Interviewer: The target is a glutathione S-transferase domain-containing protein.

Target sequence: MRLFINSGSPFARKCRILVREMGLVDRVQDVPTVTLDSVPEHIAVNPFAQVPALVTDQGSLVDSTLICEWLAAHYGPYPLYPKGEAQWLARQAEALADGILEAAVKMVIEHRRPEHERSAVWLKRWEEGLRRALKAVDGQCVVSDAPPGLAEITLASAATYIDFRFPKLDWHAEAPRLVALRDQLEKRQSFIDTFPA

Starting minibinder: MSDDSESESEEEEREEVIALLKRILKLAKEVEETDDPEERRKLLREARYAIFMARKKNSGKDISKLINALYFVAEALAEASGDDFDDR

Structure prediction before any mutation:
């Protein structure tokens, strides 16, 4: 299988971490991609020319969460989510972590614009939204030695992405449990090997 | 009465951060000297991870400012090599 990635993409990182946690590195080849080049092979897999995108013998998949669920279903078992009704709180936490990542990526793209083209209103709106989401998920963050579920992978990836792209953004006191969870997970080999670059 | 213990712990932490900063500077030089894009990306990831770990040990304001300066050096090297700004 081939996984279209970029070493700076937090969404691709979710998939790359799971591939390593599941022991699938020999079955899933990372394909480094410059998404702004919009190469025909990439567009054929993902019409938005975005990463991640997974190519299998049965077809292609886009969206980091769908890719992770597909891998666990076909090469598992892997405990992506708690069993039963507890899964919905974890799925909500993952969705909030994805929303944090979306806001952070939008802020990065906005800062690449010439200063006179930047919307101060939208930058403030995205930052305030991601701060509220960090606070909202913090209470369910728990440090564990067990292999991380998809909510934990996504939450840790989000926290690290903010620190990577916005090193002056002071959010850590608002979400101290998330900080502790992320710091523990970043010591795992799967996280070390996929650290944003 | 714990002053000696605190002072020794602060000195050890300071020495560890200094050693990490020296490592970051060495990695930044190696990134500049390599022409292989994949090797450059690997070296840049190692430098960024080391910077991230140094920030986690953010114990002093002056050390924090130095770590932030090294972050911007690493970002400038990535930008100059054309390796960055596509996170989506």
């Amino acid at each position: 299988m081939r996984l279209f990635i970029n070493s700076g993409s937090p969404f691709a990182r979710k998939c790359r971490i799971l591939v390593r946690e599941m022991g699938l590195v020999d079955r899933v080849q990372d394909v480094p991609t410059v998404t702004l080049d919009s190469v025909p092979e990439h567009i054929a897999v993902n019409p938005f020319a975005q990463v991640p995108a997974l190519v299998t013998d049965q077809g292609s998949l886009v969206d980091s969460t769908l890719i992770c669920e597909w891998l666990a279903a076909h090469y598992g078992p892997y405990p992506l989510y708690p069993k039963g009704e507890a899964q919905w709180l974890a799925r909500q936490a993952e969705a909030l972590a994805d929303g944090i990542l979306e806001a952070a990526v939008k802020m990065v793209i906005e800062h690449r614009r010439p200063e006179h083209e930047r919307s101060a209103v939208w930058l403030k709106r995205w930052e305030e939204g991601l701060r509220r989401a960090l606070k909202a998920v913090d209470g369910q963050c728990v440090v564990s030695d067990a292999p991380p579920g998809l909510a934990e992978i996504t939450l840790a990836s989000a926290a690290t992405y903010i620190d990577f792209r916005f090193p002056k953004l002071d959010w850590h006191a608002e979400a101290p449990r998330l900080v502790a969870l992320r710091d523990q997970l970043e010591k795992r080999q799967s996280f070390i090997d996929t650290f944003p670059a | 009465m714990s002053d000696d213990s605190e002072s020794e712990s602060e000195e050890e932490e300071r020495e560890e951060v200094i050693a990490l900063l020296k490592r970051i500077l060495k990695l930044a030089k190696e990134v500049e000297e390599t022409d292989d894009p994949e090797e450059r990306r690997k070296l840049l990831r190692e430098a960024r991870y080391a910077i991230f770990m140094a920030r986690k040990k953010n114990s002093g304001k002056d050390i924090s400012k130095l770590i932030n300066a090294l972050y911007f050096v690493a970002e400038a090297l990535a930008e100059a090599s054309g390796d960055d700004f596509d996170d989506r």

Designer: Every structure and outcome here comes from computation, and none is measured.

Interviewer: What does F52R/F85Q do to the binder?

Designer: The variant ranks worse, so the start remains the working design. Binder F52, on helix 2, lies against target R182, E186 and F195, while F85, in the tail loop, rests on target R112. With both rings replaced by polar groups, the binder cannot be placed reliably. Lost packing at either site could be responsible.

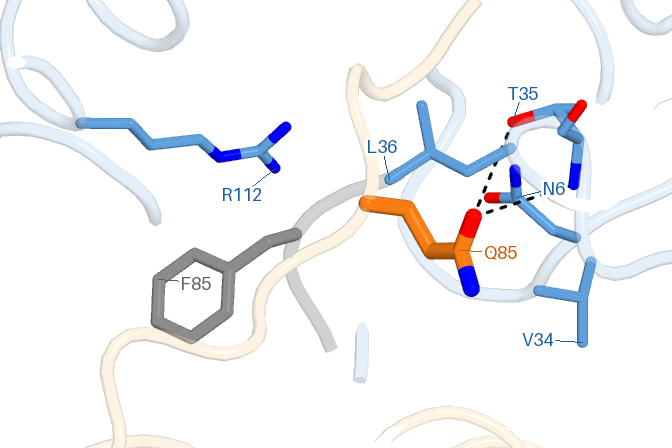
F85Q near target T35, L36 and R112, with the old side chain gray, the new one orange and target residues blue. Throughout, dashed lines are the polar contacts of just the one model drawn; the text counts only contacts that most of the models share.

Interviewer: And R48E/R55L, both on helix 2?

Designer: Predicted binding is weaker. Binder R48 packs against target F164, F195 and A197 and hydrogen-bonds to the A197 backbone, while R55 only grazes target D163 and P167. Glutamate might seem a better neighbor for the target's R165, but the variant has no dependable pose to show what goes amiss.

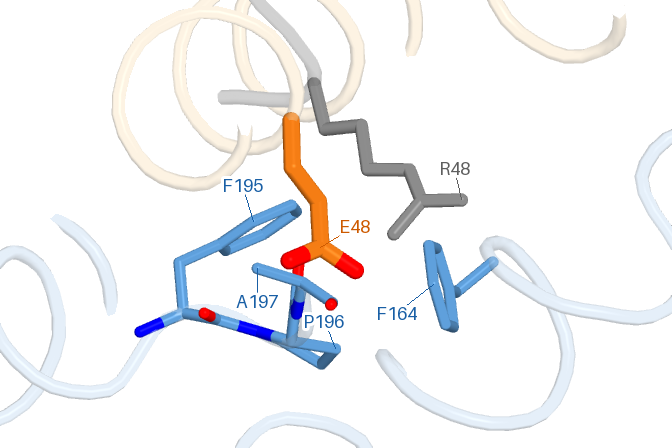
R48E overlaid on the earlier pose, beside target F164, F195, P196 and A197.

Interviewer: How about F52L/R55F?

Designer: It ranks worse, again with an uncertain placement. Leucine keeps position 52 hydrophobic but may not match the ring's fit against target F195. The new phenylalanine at 55 could equally be the trouble.

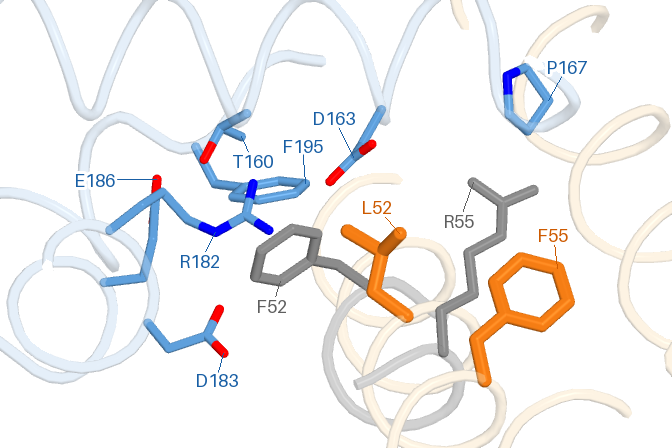
F52L/R55F overlaid on the earlier pose, near target D163, P167, R182, E186 and F195.

Interviewer: What happens with D86L in the tail?

Designer: Predicted binding is about the same, so D86 stays. Its hydrogen bonds to target N6 and T35 give way to leucine packing against target L36. Binder R55 and F85 also gain contacts, and the gains and losses may cancel.

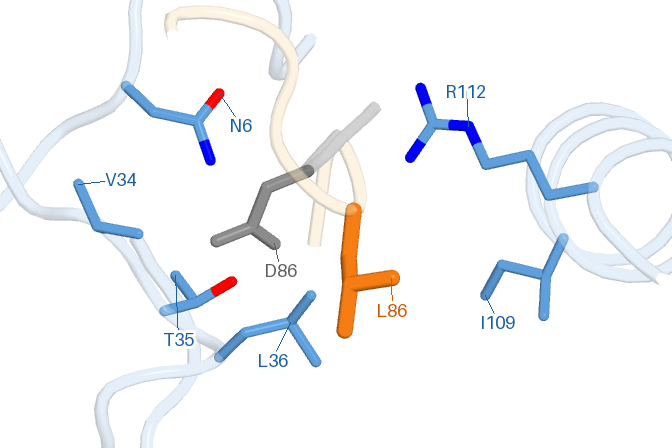
D86L beside target N6, T35 and L36.

Interviewer: And E75D, on helix 3?

Designer: That ranks better and becomes the working design. The shorter acid loses the salt bridge to target R165 and has no persistent contact here, while binder D84 and D86 settle against target V34 and L36. Perhaps the tail seats better, since the contacts at 75 alone don't explain the gain.

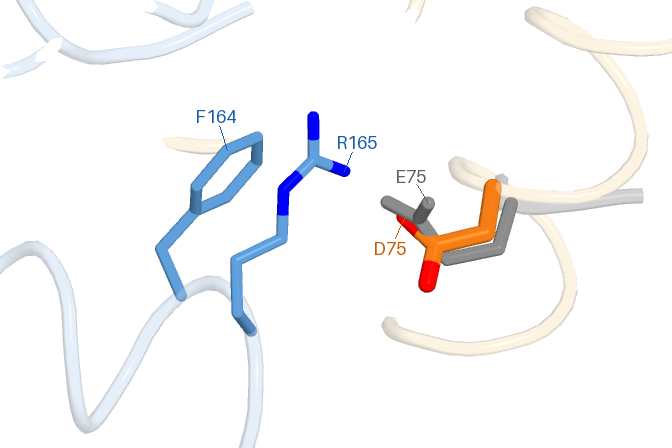
E75D near target F164 and R165.

Interviewer: What does F85A/D87Q do?

Designer: It is predicted to destabilize the complex. Binder D87 hydrogen-bonds to target S9 and Y161 and forms a salt bridge with R165, which neutral glutamine cannot do. A85 gives up the hold on target R112. Both new residues merely skim the surface, so neither can be singled out.

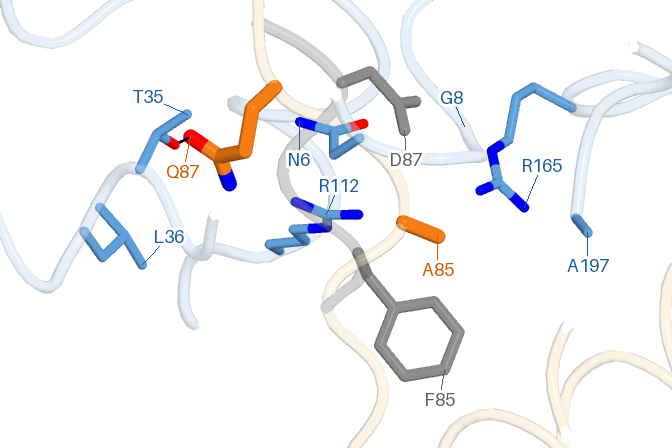
F85A/D87Q among target N6, G8, R112 and R165.

Interviewer: How does Y49R fare on helix 2?

Designer: The variant is predicted to bind more weakly. Arginine still lies against target I192 and F195 but lacks the tyrosine's hydrogen bond to the target E186 backbone. Binder F52 also loses contact with E186, suggesting that this patch loosens.

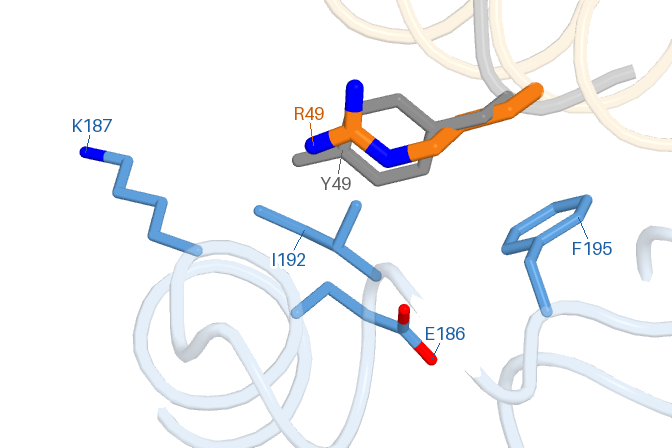
Y49R beside target E186, K187, I192 and F195.

Interviewer: And D87P/R88K, at the tip of the tail?

Designer: It ranks worse, with no trustworthy pose. Binder R88 sits against target F11 and Q50, pairs its backbone with V51 and forms a salt bridge with E102. Lysine keeps the charge in a different shape, while proline removes the acid at 87 and restricts the backbone. Either could unseat the tail.

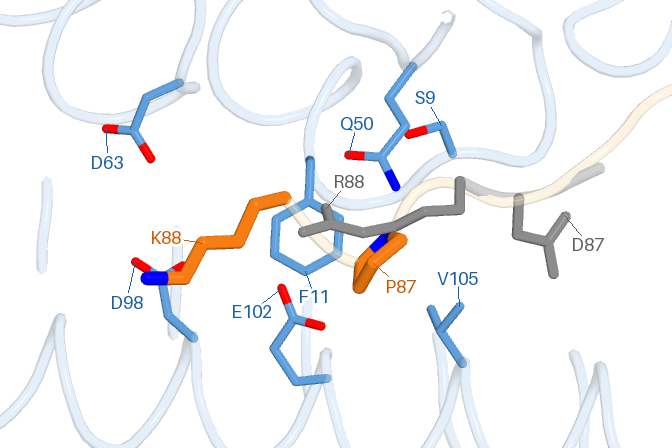
D87P/R88K overlaid on the earlier pose, near target S9, F11, Q50 and E102.

Interviewer: What about R48N/R88Y?

Designer: Predicted binding is stronger, and both changes carry forward. Binder N48 retains packing with target F164 and F195, hydrogen-bonds to the P196 backbone and removes a positive charge near R165. Binder Y88 keeps the contacts with target F11, Q50 and V51, hydrogen-bonds to E102 and adds the hydrophobic V105 and I109. Less repulsion, fuller packing or both may outweigh a lost salt bridge between binder K56 and target D183.

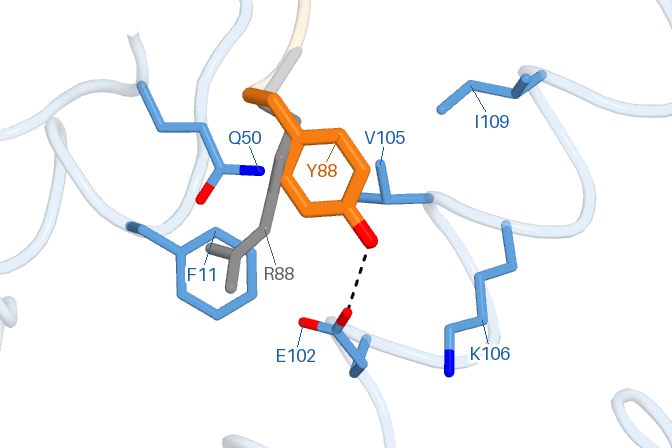
R88Y among target F11, Q50, E102, V105 and I109.

Interviewer: What does F52Y do?

Designer: It is predicted to stabilize the complex and joins the working design. The ring still meets target R182, E186 and F195, and there is a new hydrogen bond to D183. Tyrosine's hydroxyl probably suits the acidic edge of this patch at no cost in packing.

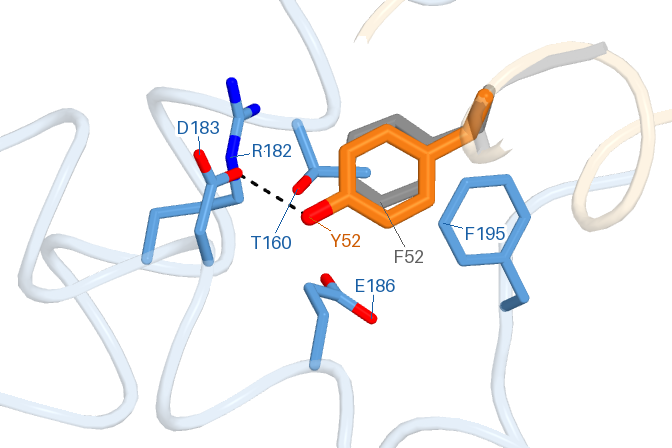
F52Y beside target R182, D183, E186 and F195.

Interviewer: And R41L, earlier on that helix?

Designer: The ranking is essentially unchanged, so R41 stays. Either side chain only brushes target S7 and A197, presumably leaving little to gain or lose.

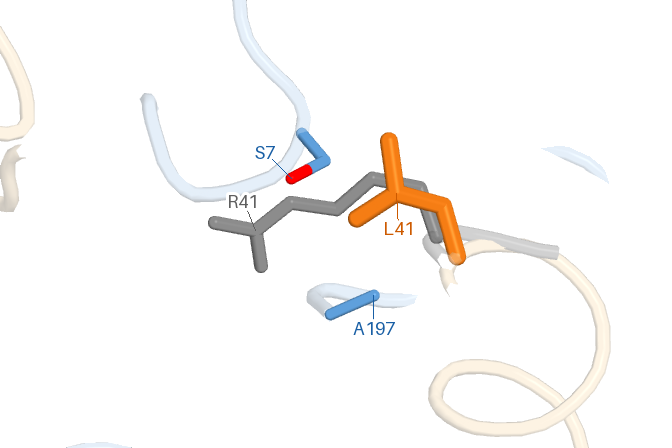
R41L near target S7 and A197.

Interviewer: How about D75L/F85S?

Designer: This variant is predicted to bind more tightly and becomes the working design. Going in, binder D75 does form a salt bridge with target R165, which leucine hardly reaches. Binder S85 loses the ring's packing but keeps the backbone hydrogen bond to target R112 and adds a bond to the T35 backbone, so a small polar residue may fit well there.

Elsewhere, binder Y71 gains a hydrogen bond to the target F164 backbone and binder D86 meets target I109, while binder N48 and R55 lose contacts. The credit cannot be divided between the two changes.

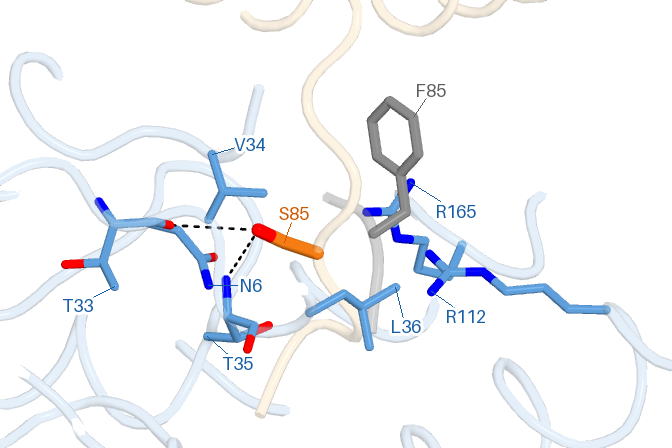
F85S near target T35, L36 and R112.

Interviewer: What happens with S64E on helix 3?

Designer: Predicted binding holds level, and the change is left out. Neither serine nor glutamate makes lasting contact with the target, which likely explains the indifference.

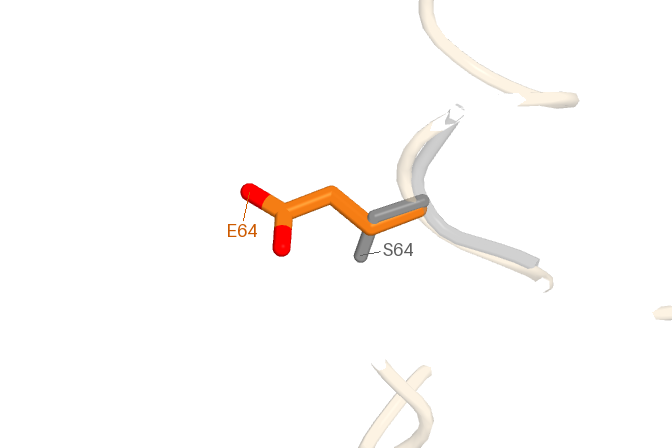
S64E, with no target residue close enough to draw.

Interviewer: What does Y49R do in this working design?

Designer: This time it ranks about the same, and Y49 stays. Arginine now keeps the hydrogen bond to the target E186 backbone along with the packing against I192 and F195, and binder N48 regains target F164. The cost of this change seems to depend on whether its surroundings let those contacts survive.

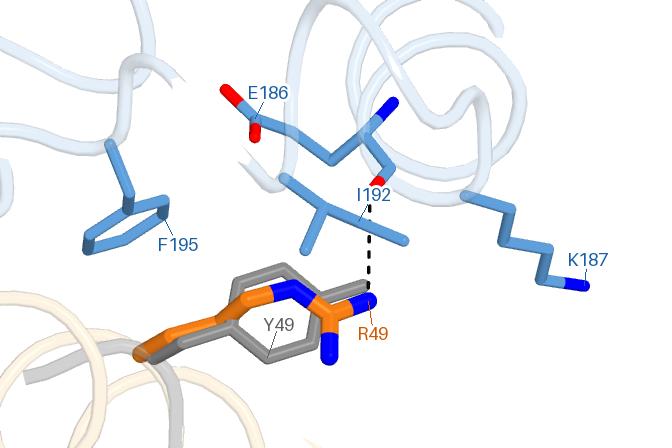
Y49R among target E186, K187, I192 and F195.

Interviewer: And R45Q/Y49R together?

Designer: Predicted binding is weaker. Since Y49R alone is neutral here, that points to R45Q, at least alongside R49. Binder R45 stretches across target D193, T194 and F195. Glutamine still hydrogen-bonds to the target backbone but packs only against F195, and binder Y71 loses its bond to target F164. Arginine's length may be worth the nearby positive charge of target R16.

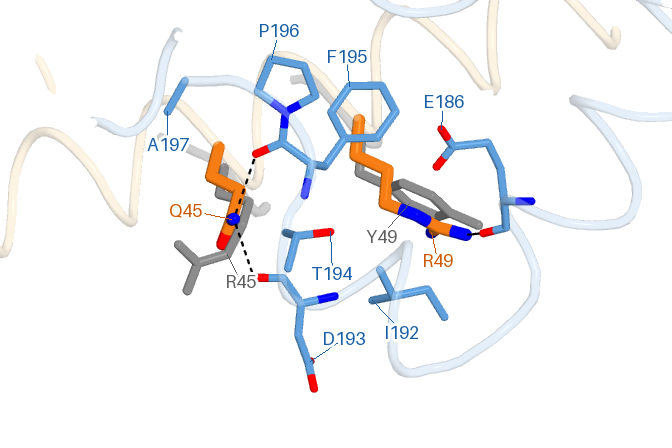
R45Q/Y49R beside target E186, I192, D193, T194 and F195.

Interviewer: How does D87G fare?

Designer: It ranks worse. Glycine makes a backbone hydrogen bond with target V51 but gives up the aspartate's contacts with G8, S9, V105, Y161 and R165. Its neighbors slip too: binder D86 loses target L36, and binder Y88 loses target E102. This single change suggests that D87 holds the surrounding tail in place.

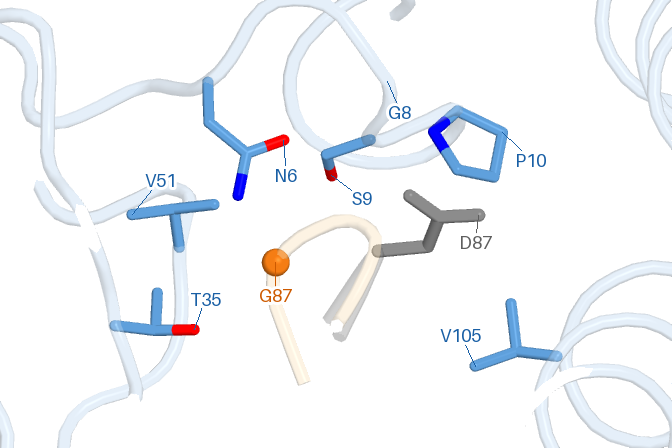
D87G near target G8, S9, V51 and V105.

Interviewer: What about D84N, also in the tail?

Designer: There is no appreciable shift in predicted binding, so D84 stays. Aspartate sits at the fringe of target V34 and L36. Asparagine rests against L36, but that apparently adds little.

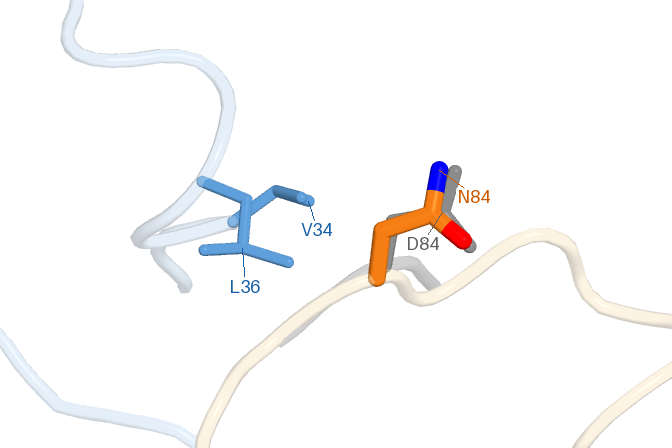
D84N beside target V34 and L36.

Interviewer: And K56M, on helix 2?

Designer: The change is predicted to destabilize the complex and is dropped. Both side chains lie against target D183, but methionine has no positive charge to complement it. Binder R45 also loses its hydrogen bond to the target D193 backbone. Those losses may outweigh new packing by binder Y71 and F72.

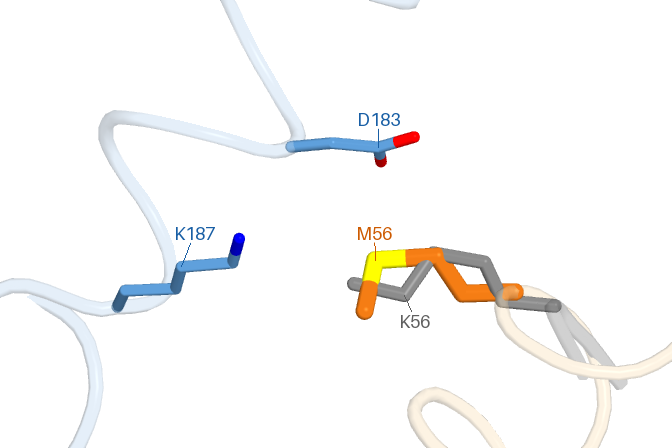
K56M near target D183 and K187.

Interviewer: Which design comes out best overall?

Designer: The one carrying R48N/F52Y/E75L/F85S/R88Y. It ranks far better than the start, and its interface is predicted with confidence.

Final sequence: MSDDSESESEEEEREEVIALLKRILKLAKEVEETDDPEERRKLLREANYAIYMARKKNSGKDISKLINALYFVALALAEASGDDSDDY

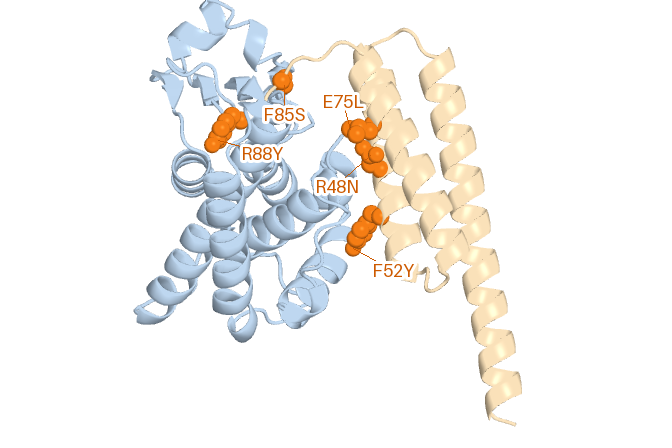
The whole final complex, with the target pale blue, the binder pale orange and side chains that differ from the start as orange spheres.

Interviewer: So what does this target want from a binder?

Designer: The predictions favor two main areas of contact. One is binder helix 2 around target F195, with a long arginine at 45, a tyrosine at 52 that both packs and hydrogen-bonds, and a positive lysine at 56 beside target D183. Tyrosine is more dependable than arginine at 49, and asparagine fits at 48. From helix 3, binder Y71 adds contacts with target F164 and P167.

The other is the tail. There the predictions favor aspartate at 87 facing target Y161 and R165, tyrosine at 88 among target F11, E102, V105 and I109, and serine at 85 bonding to target T35 and R112. Binder N48 and Y88 are supported only as a pair, as are L75 and S85.

Binder positions 41, 64, 84 and 86 tolerate the changes tried, and the salt bridge at 75 appears dispensable. The predictions argue against removing the aspartate at 87, putting methionine at 56 or shortening 45 to glutamine. Losing the ring at 52 also looks risky, though that evidence comes only from paired changes.